# Substitutions in a nanobody against an Allobacillus competence protein

The starting design is a nanobody modelled against a competence protein from Allobacillus. All structures and binding effects described here come from computation rather than measurement.

Target sequence: MTSRSIQKIQHYTINAKTLMICPDVDPHQCLIYEGEDLYLCESTSFDIVDQSCMSRGTTLDGRRQAVKSILENKHKPPIPIDTEKGLIFMPTKIMRDIECAWISYNHLHTVNAHPDDPSISNITFANGITYEALVSKKQLTKQIVMAGHVFGHFKKGSFLG

Starting nanobody: QVQLVESGGGLVQAGGSLRLSCAASGFTSSSRSMAWYRQAPGKQRELVAAISSGGITIYADFVKGRFTISRGNAKNTVYLQMNSLSVEDTAVYYCATKLPDSSGDTESYWGQGTQVTVSS

This is the structural model for those sequences.
């Protein structure tokens, strides 16, 4: 049985190894899955993602508005976090919902419906780690398609984000 | 109806042990991540331990190997075995999880809590 120790941190910036940002049961803090490491960050998911955008020159809202001009379905658009590295994160809810989780498009490998509850997904990242996502397979697949479109548009030309 | 009911708290001398239990109803706890939190008076609630549906366990740094989270076989129950208790472990201990509600929003569910008091 695998046992892990979690390190508390006050600040986090999304990077190329970031897999998922998941509001804790107390959503004023988030579990952060980075490679095989696990952190507990004393910030909301919105603040972590917005900080990660701002560290790269724009706000989360600014990137959201830029993506909405690309996508017809603008309710919960995937957000490019790092234009040079092509890092895109998919929200599970509207971004101002304190319960919104963020899942890496780049690292996501498989999505399966939870056998007991189809409103939940078992997701596997490329590193083989599996997590429960509180989003249905149908909804996450829709996010994956949108993220692929954003990724393709982003690679073909400049992104004003 | 989703409910979490903790038990096993009480008064214990420093260095002693307690085993907390969390009985879940209204959902299958073995298919979910389950967690123990604690809150001492005047402090923020803090994660103690968590167990994933796949059995991966996570512990806060302050646990330092003294606590063990586990699942009961076929009982819809999660345990926290607490050893080598110190006065700093005095708190109300809560079992918690997240589930989608009927409207599709994520809801946090907390038990009522069980008091653990460690005397020196």
């Amino acid at each position: 049985m695998t046992s892990r120790s979690i390190q508390k941190i006050q600040h986090y910036t999304i990077n190329a190894k970031t897999l998922m940002i998941c509001p804790d049961v107390d959503p004023h803090q988030c579990l952060i899955y980075e490679g095989e490491d696990l952190y507990l960050c004393e910030s909301t998911s919105f603040d972590i993602v917005d900080q990660s955008c701002m560290s790269r020159g724009t706000t989360l809202d600014g990137r959201r508005q830029a993506v909405k001009s690309i996508l017809e379905n603008k309710h919960k658009p995937p957000i490019p976090i790092d234009t040079e590295k092509g890092l895109i994160f998919m929200p599970t809810k509207i971004m101002r919902d304190i319960e919104c989780a963020w899942i890496s498009y780049n690292h996501l490998h498989t999505v399966n419906a939870h056998p007991d509850d189809p409103s939940i997904s078992n997701i596997t990242f490329a590193n083989g780690i599996t997590y429960e996502a509180l989003v249905s397979k149908k909804q996450l697949t829709k996010q994956i398609v949108m993220a692929g479109h954003v990724f393709g548009h982003f690679k073909k030309g400049s992104f004003l984000g | 109806q989703v409910q979490l009911v903790e038990s096993g708290g009480g008064l214990v001398q420093a260095g002693g042990s307690l085993r907390l239990s969390c009985a879940a109803s209204g959902f299958t706890s073995s298919s979910r991540s389950m967690a123990w939190y604690r809150q001492a008076p005047g402090k923020q609630r803090e994660l103690v331990a968590a167990i994933s549906s796949g059995g991966i366990t996570i512990y806060a740094d302050f646990v330092k190997g003294r606590f063990t989270i586990s699942r009961g076989n076929a009982k819809n129950t999660v345990y926290l075995q607490m050893n080598s208790l110190s006065v700093e472990d005095t708190a109300v201990y809560y079992c918690a999880t997240k589930l989608p509600d009927s409207s599709g929003d994520t809801e946090s569910y907390w038990g009522q809590g069980t008091q653990v008091t460690v005397s020196s």

Numbering is sequential along each chain, with no antibody scheme. In the nanobody's CDR2, Thr57 and Tyr59 pair backbone to backbone with target Thr2, Arg4 and Ile6. CDR1 rests against target His114 and Ile120, while CDR3 and framework residues Tyr37 and Trp110 gather around target Val25.

Each candidate is made from, and compared with, the template: the best design so far.

## Lys98→Tyr

Does Lys98→Tyr make this nanobody a better binder?

Prediction: No, a far worse one. In CDR3, Lys98 hydrogen-bonds to the backbone of target Pro23 and Asp24, lies against Asp24, Val25 and Leu134, and forms a salt bridge with Glu99. The candidate has no reliable pose, but a neutral ring presumably cannot replace lysine's flexible reach and charged tip.

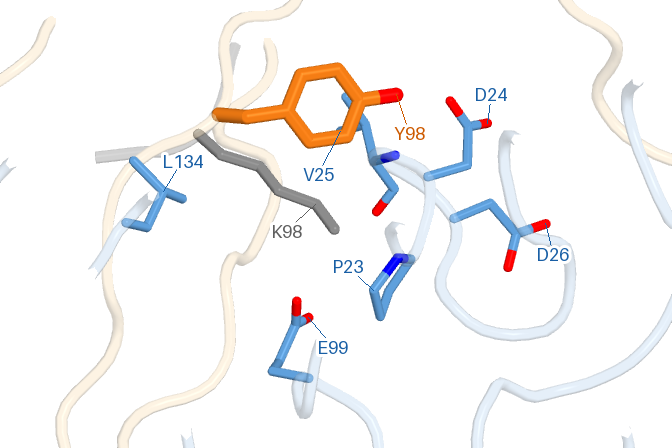
Lys98→Tyr is overlaid on the template pose, with the old side chain gray, the new one orange, and target Pro23, Asp24, Val25, Asp26, Glu99 and Leu134 blue. Here and below, any dashes link polar atoms that lie close in one sampled model; the text counts only contacts that most of the models share.

## Ser108→Met

With Ser108→Met, is binding tightened or loosened?

Prediction: Greatly loosened, by the look of it. Ser108 in CDR3 hydrogen-bonds to the backbone of target Val25. Methionine lacks the hydroxyl and needs more room, either of which could matter, though its placement is uncertain.

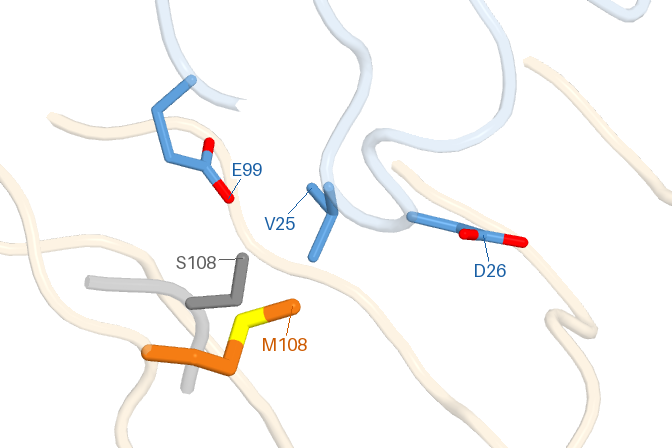
Ser108→Met is shown with target Val25, Asp26 and Glu99.

## Lys98→Leu

Does Lys98→Leu raise, lower or preserve binding?

Prediction: It lowers it sharply, and no dependable complex emerges. Leucine is hydrophobic like lysine's stem, but cannot bond to the target backbone or pair with target Glu99. Together with the tyrosine result, this suggests that the position needs lysine's amino group.

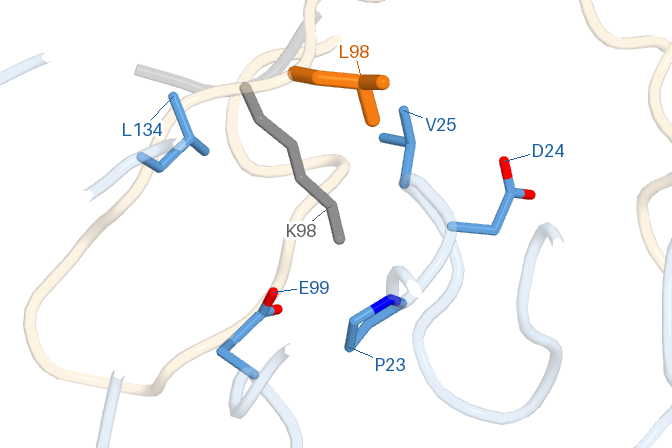
Lys98→Leu is overlaid on the template pose beside target Pro23, Asp24, Val25, Glu99 and Leu134.

## Ala96→Met

What is the call on Ala96→Met: keep, cut or indifferent?

Prediction: Cut; modelled binding worsens. Ala96, at the base of CDR3, sets its methyl group against target Val25. The candidate cannot be placed with confidence, but a long side chain may crowd a spot already shared with nanobody Tyr37 and Trp110.

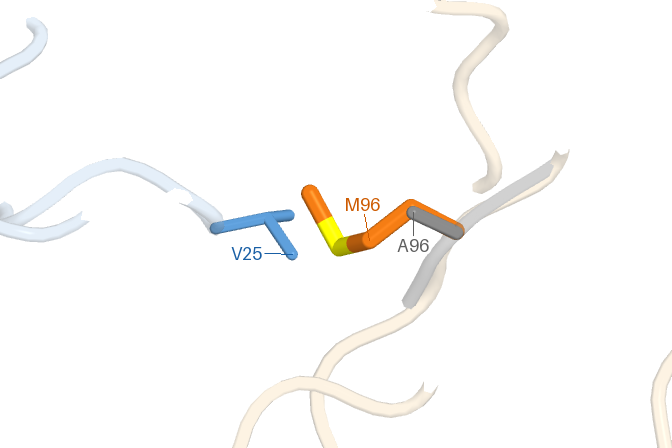
Ala96→Met is overlaid on the template pose beside target Val25.

## Arg32→Gln

Would Arg32→Gln be a step backward?

Prediction: Yes, a large one. Arg32 in CDR1 leans on target Ile120. Glutamine is shorter and neutral, so lost packing or lost charge may be responsible; without a trustworthy pose, the two cannot be separated.

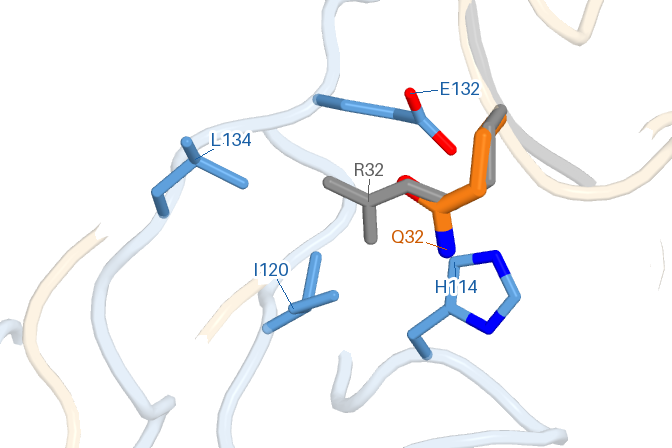
Arg32→Gln is overlaid on the template pose near target His114, Ile120, Glu132 and Leu134.

## Arg32→Asn

Is the Arg32→Asn candidate worth synthesizing if the goal is tighter binding?

Prediction: No, it probably binds worse. Asparagine also removes the charge and the long stem that meets target Ile120, and its pose is likewise unresolved. The contacts do not explain why it costs less than glutamine.

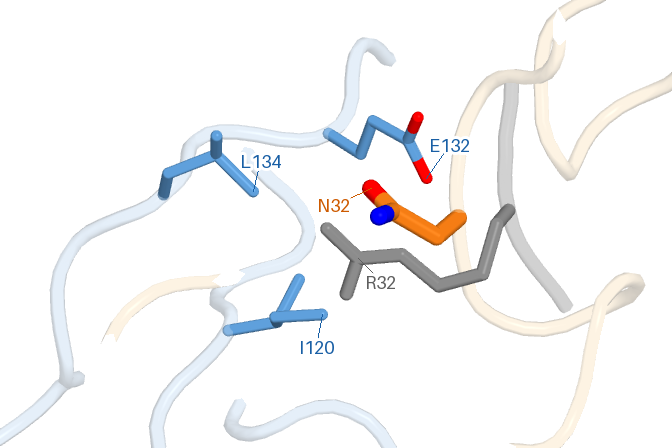
Arg32→Asn is shown with target Ile120, Glu132 and Leu134.

## Gly104→Lys

Does Gly104→Lys make for a better binder?

Prediction: No, a much worse one. Gly104 in CDR3 only grazes target Lys93, and the candidate has no convincing bound arrangement. Lysine might repel that like charge, or the loop may need a backbone shape that glycine adopts more easily.

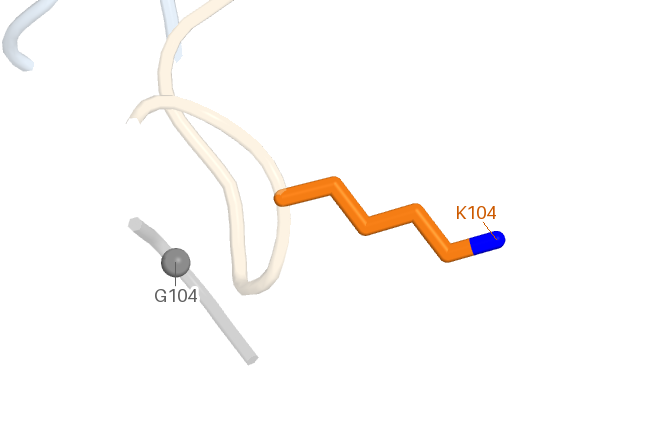
Gly104→Lys is overlaid on the template pose, with no target residue close enough to draw.

## Ser108→Ile

Does Ser108→Ile tighten or loosen the hold on the target?

Prediction: It appears to loosen it. Isoleucine's contacts are uncertain, but its side chain cannot reproduce serine's hydrogen bond to the backbone of target Val25. Both hydrophobic replacements fare poorly, suggesting a site suited to a small polar residue.

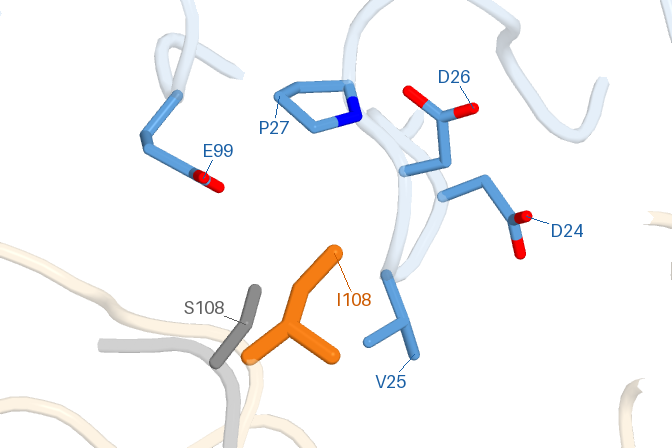
Ser108→Ile is overlaid on the template pose near target Asp24, Val25, Asp26, Pro27 and Glu99.

## Thr106→Ser

Is binding raised, lowered or preserved by Thr106→Ser?

Prediction: Lowered, and by a lot. Thr106 in CDR3 sits against target Glu99. Serine keeps the hydroxyl but drops a methyl group, which may support that packing or steady the loop. The candidate's structure is too uncertain to say which.

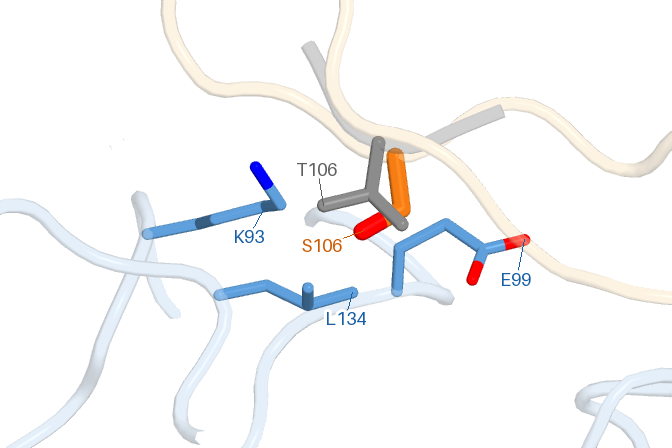
Thr106→Ser is shown with target Lys93, Glu99 and Leu134.

## Ser31→Arg

Keep, cut or indifferent: where does Ser31→Arg fall?

Prediction: Indifferent; computed binding is flat. At this CDR1 position, serine and arginine both rest against target His114, and the added charge finds no steady partner. The starting design remains the template.

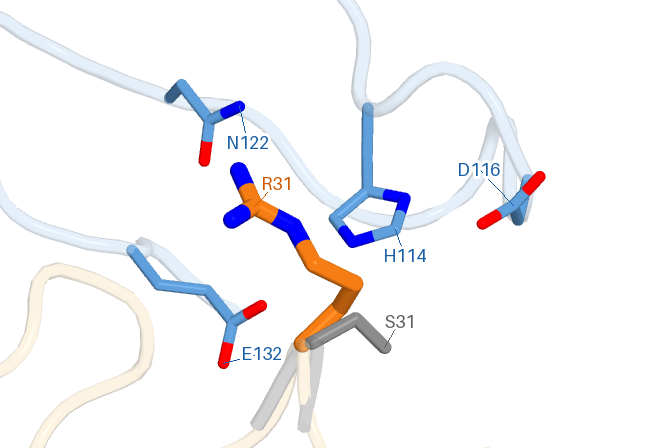
Ser31→Arg is shown with target His114, Asp116, Asn122 and Glu132.

## Ile56→Asn

Would Ile56→Asn set this binder back?

Prediction: No, it is a step forward. Ile56 in CDR2 only brushes target Thr2 and Arg4, whereas asparagine hydrogen-bonds to the backbone of Thr2. An amide seems to suit the exposed backbone of this strand better than a hydrocarbon does. Asn56 joins the template.

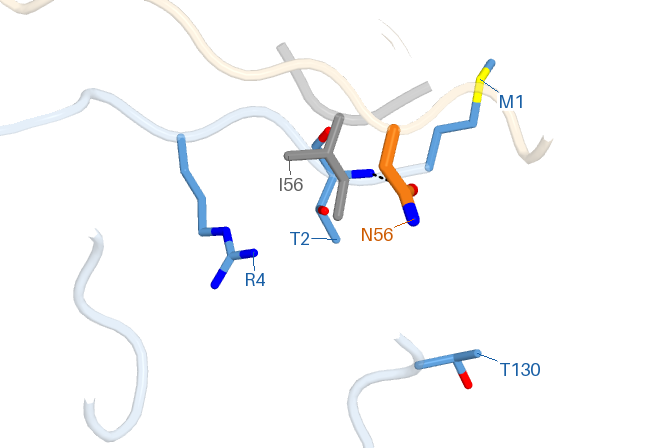
Ile56→Asn is shown with target Met1, Thr2, Arg4 and Thr130.

## Ser52→Glu

For tighter binding, is the Ser52→Glu candidate worth making?

Prediction: Yes, likely so; the expected gain is large. Ser52 in CDR2 hardly reaches target Glu132, while glutamate forms a salt bridge with target Arg4 and a hydrogen bond to target Tyr33. Its length and negative charge plausibly make both possible.

Elsewhere, nanobody Asn56 gains packing against target Thr2, and nanobody Ser33 and Ser53 lose hydrogen bonds to target Glu132. The new contacts apparently outweigh those losses, and Glu52 is carried forward.

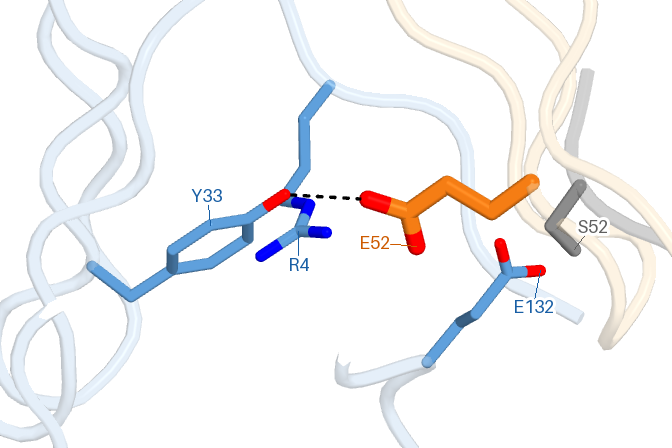
Ser52→Glu is shown with target Arg4, Tyr33 and Glu132.

## Gly54→Ala

Does Gly54→Ala improve this binder?

Prediction: Yes, it does. Gly54 in CDR2 makes only glancing contact with target Met1. Alanine settles against target Thr130, and nanobody Glu52 now also packs against target Tyr33. The methyl group may fill a small gap while stiffening the loop. The template takes on Ala54 alongside Glu52 and Asn56.

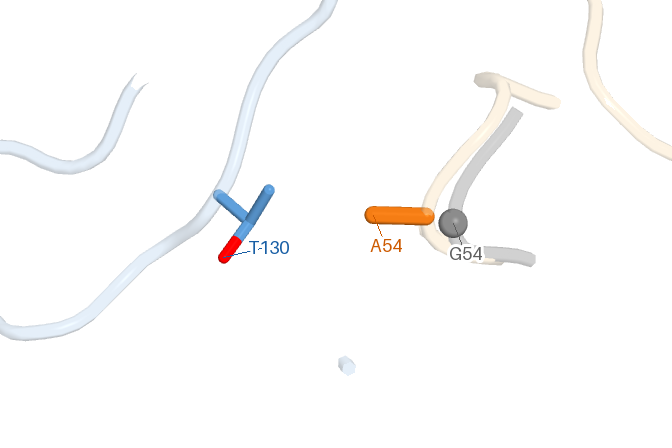
Gly54→Ala is shown with target Thr130.

## Glu107→Ser

With Glu107→Ser, is binding tighter or looser?

Prediction: Seemingly neither. At this CDR3 position, neither residue keeps a lasting contact with the target, which probably explains why removing the charge matters so little. The template retains Glu107.

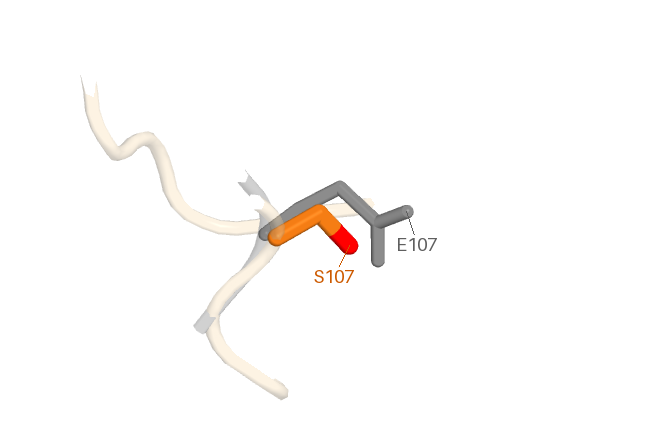
Glu107→Ser is shown with no target residue near enough to draw.

## Ser53→Asn

Does Ser53→Asn raise, lower or preserve binding?

Prediction: It preserves it. Both CDR2 residues lie against target Glu132. Asparagine adds a hydrogen bond to target Asn122, and nanobody Ser33 regains one to Glu132. These bonds may merely repay the cost of stripping water from the polar groups. The template retains Ser53.

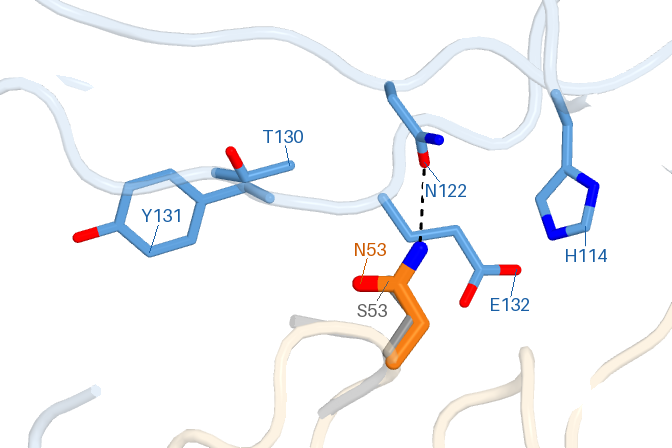
Ser53→Asn is shown with target His114, Asn122, Thr130, Tyr131 and Glu132.

## What this target wants from a binder

The best design combines Ser52→Glu, Gly54→Ala and Ile56→Asn. It has a confidently modelled interface and is predicted to bind far better than the starting design.

Final nanobody: QVQLVESGGGLVQAGGSLRLSCAASGFTSSSRSMAWYRQAPGKQRELVAAIESAGNTIYADFVKGRFTISRGNAKNTVYLQMNSLSVEDTAVYYCATKLPDSSGDTESYWGQGTQVTVSS

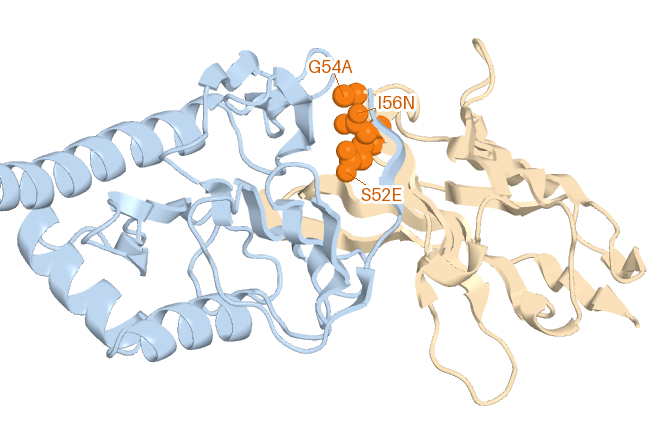
The whole final complex shows the target in pale blue and the nanobody in pale orange, with side chains that differ from the start as orange spheres.

In CDR2, the predictions favor backbone pairing through Thr57 and Tyr59, with hydrophobic Ile58 against target Ile6 and Leu38. Around that core, they favor an amide at nanobody position 56 to bond to the target backbone, a methyl group at 54 against target Thr130, and glutamate at 52. Glu52 keeps its contacts with target Tyr33 in the final model, but its salt bridge to Arg4 is absent there, so charge pairing is the less certain explanation.

In CDR3, the predictions favor small Ala96 beside target Val25, positive Lys98 and branched Thr106 against target Glu99, and Ser108's hydroxyl on the target backbone. Nanobody Gly104 and, in CDR1, Arg32 are also best retained: in the final model, the first makes a backbone hydrogen bond to target Lys93 and the second a salt bridge with target Asp117.

The nanobody substitutions to avoid are those that add hydrophobic bulk at 96 or 108, neutralize 32 or 98, put lysine at 104, or trim 106 to serine. Positions 31, 53 and 107 each tolerate the one replacement tried, without a predicted gain.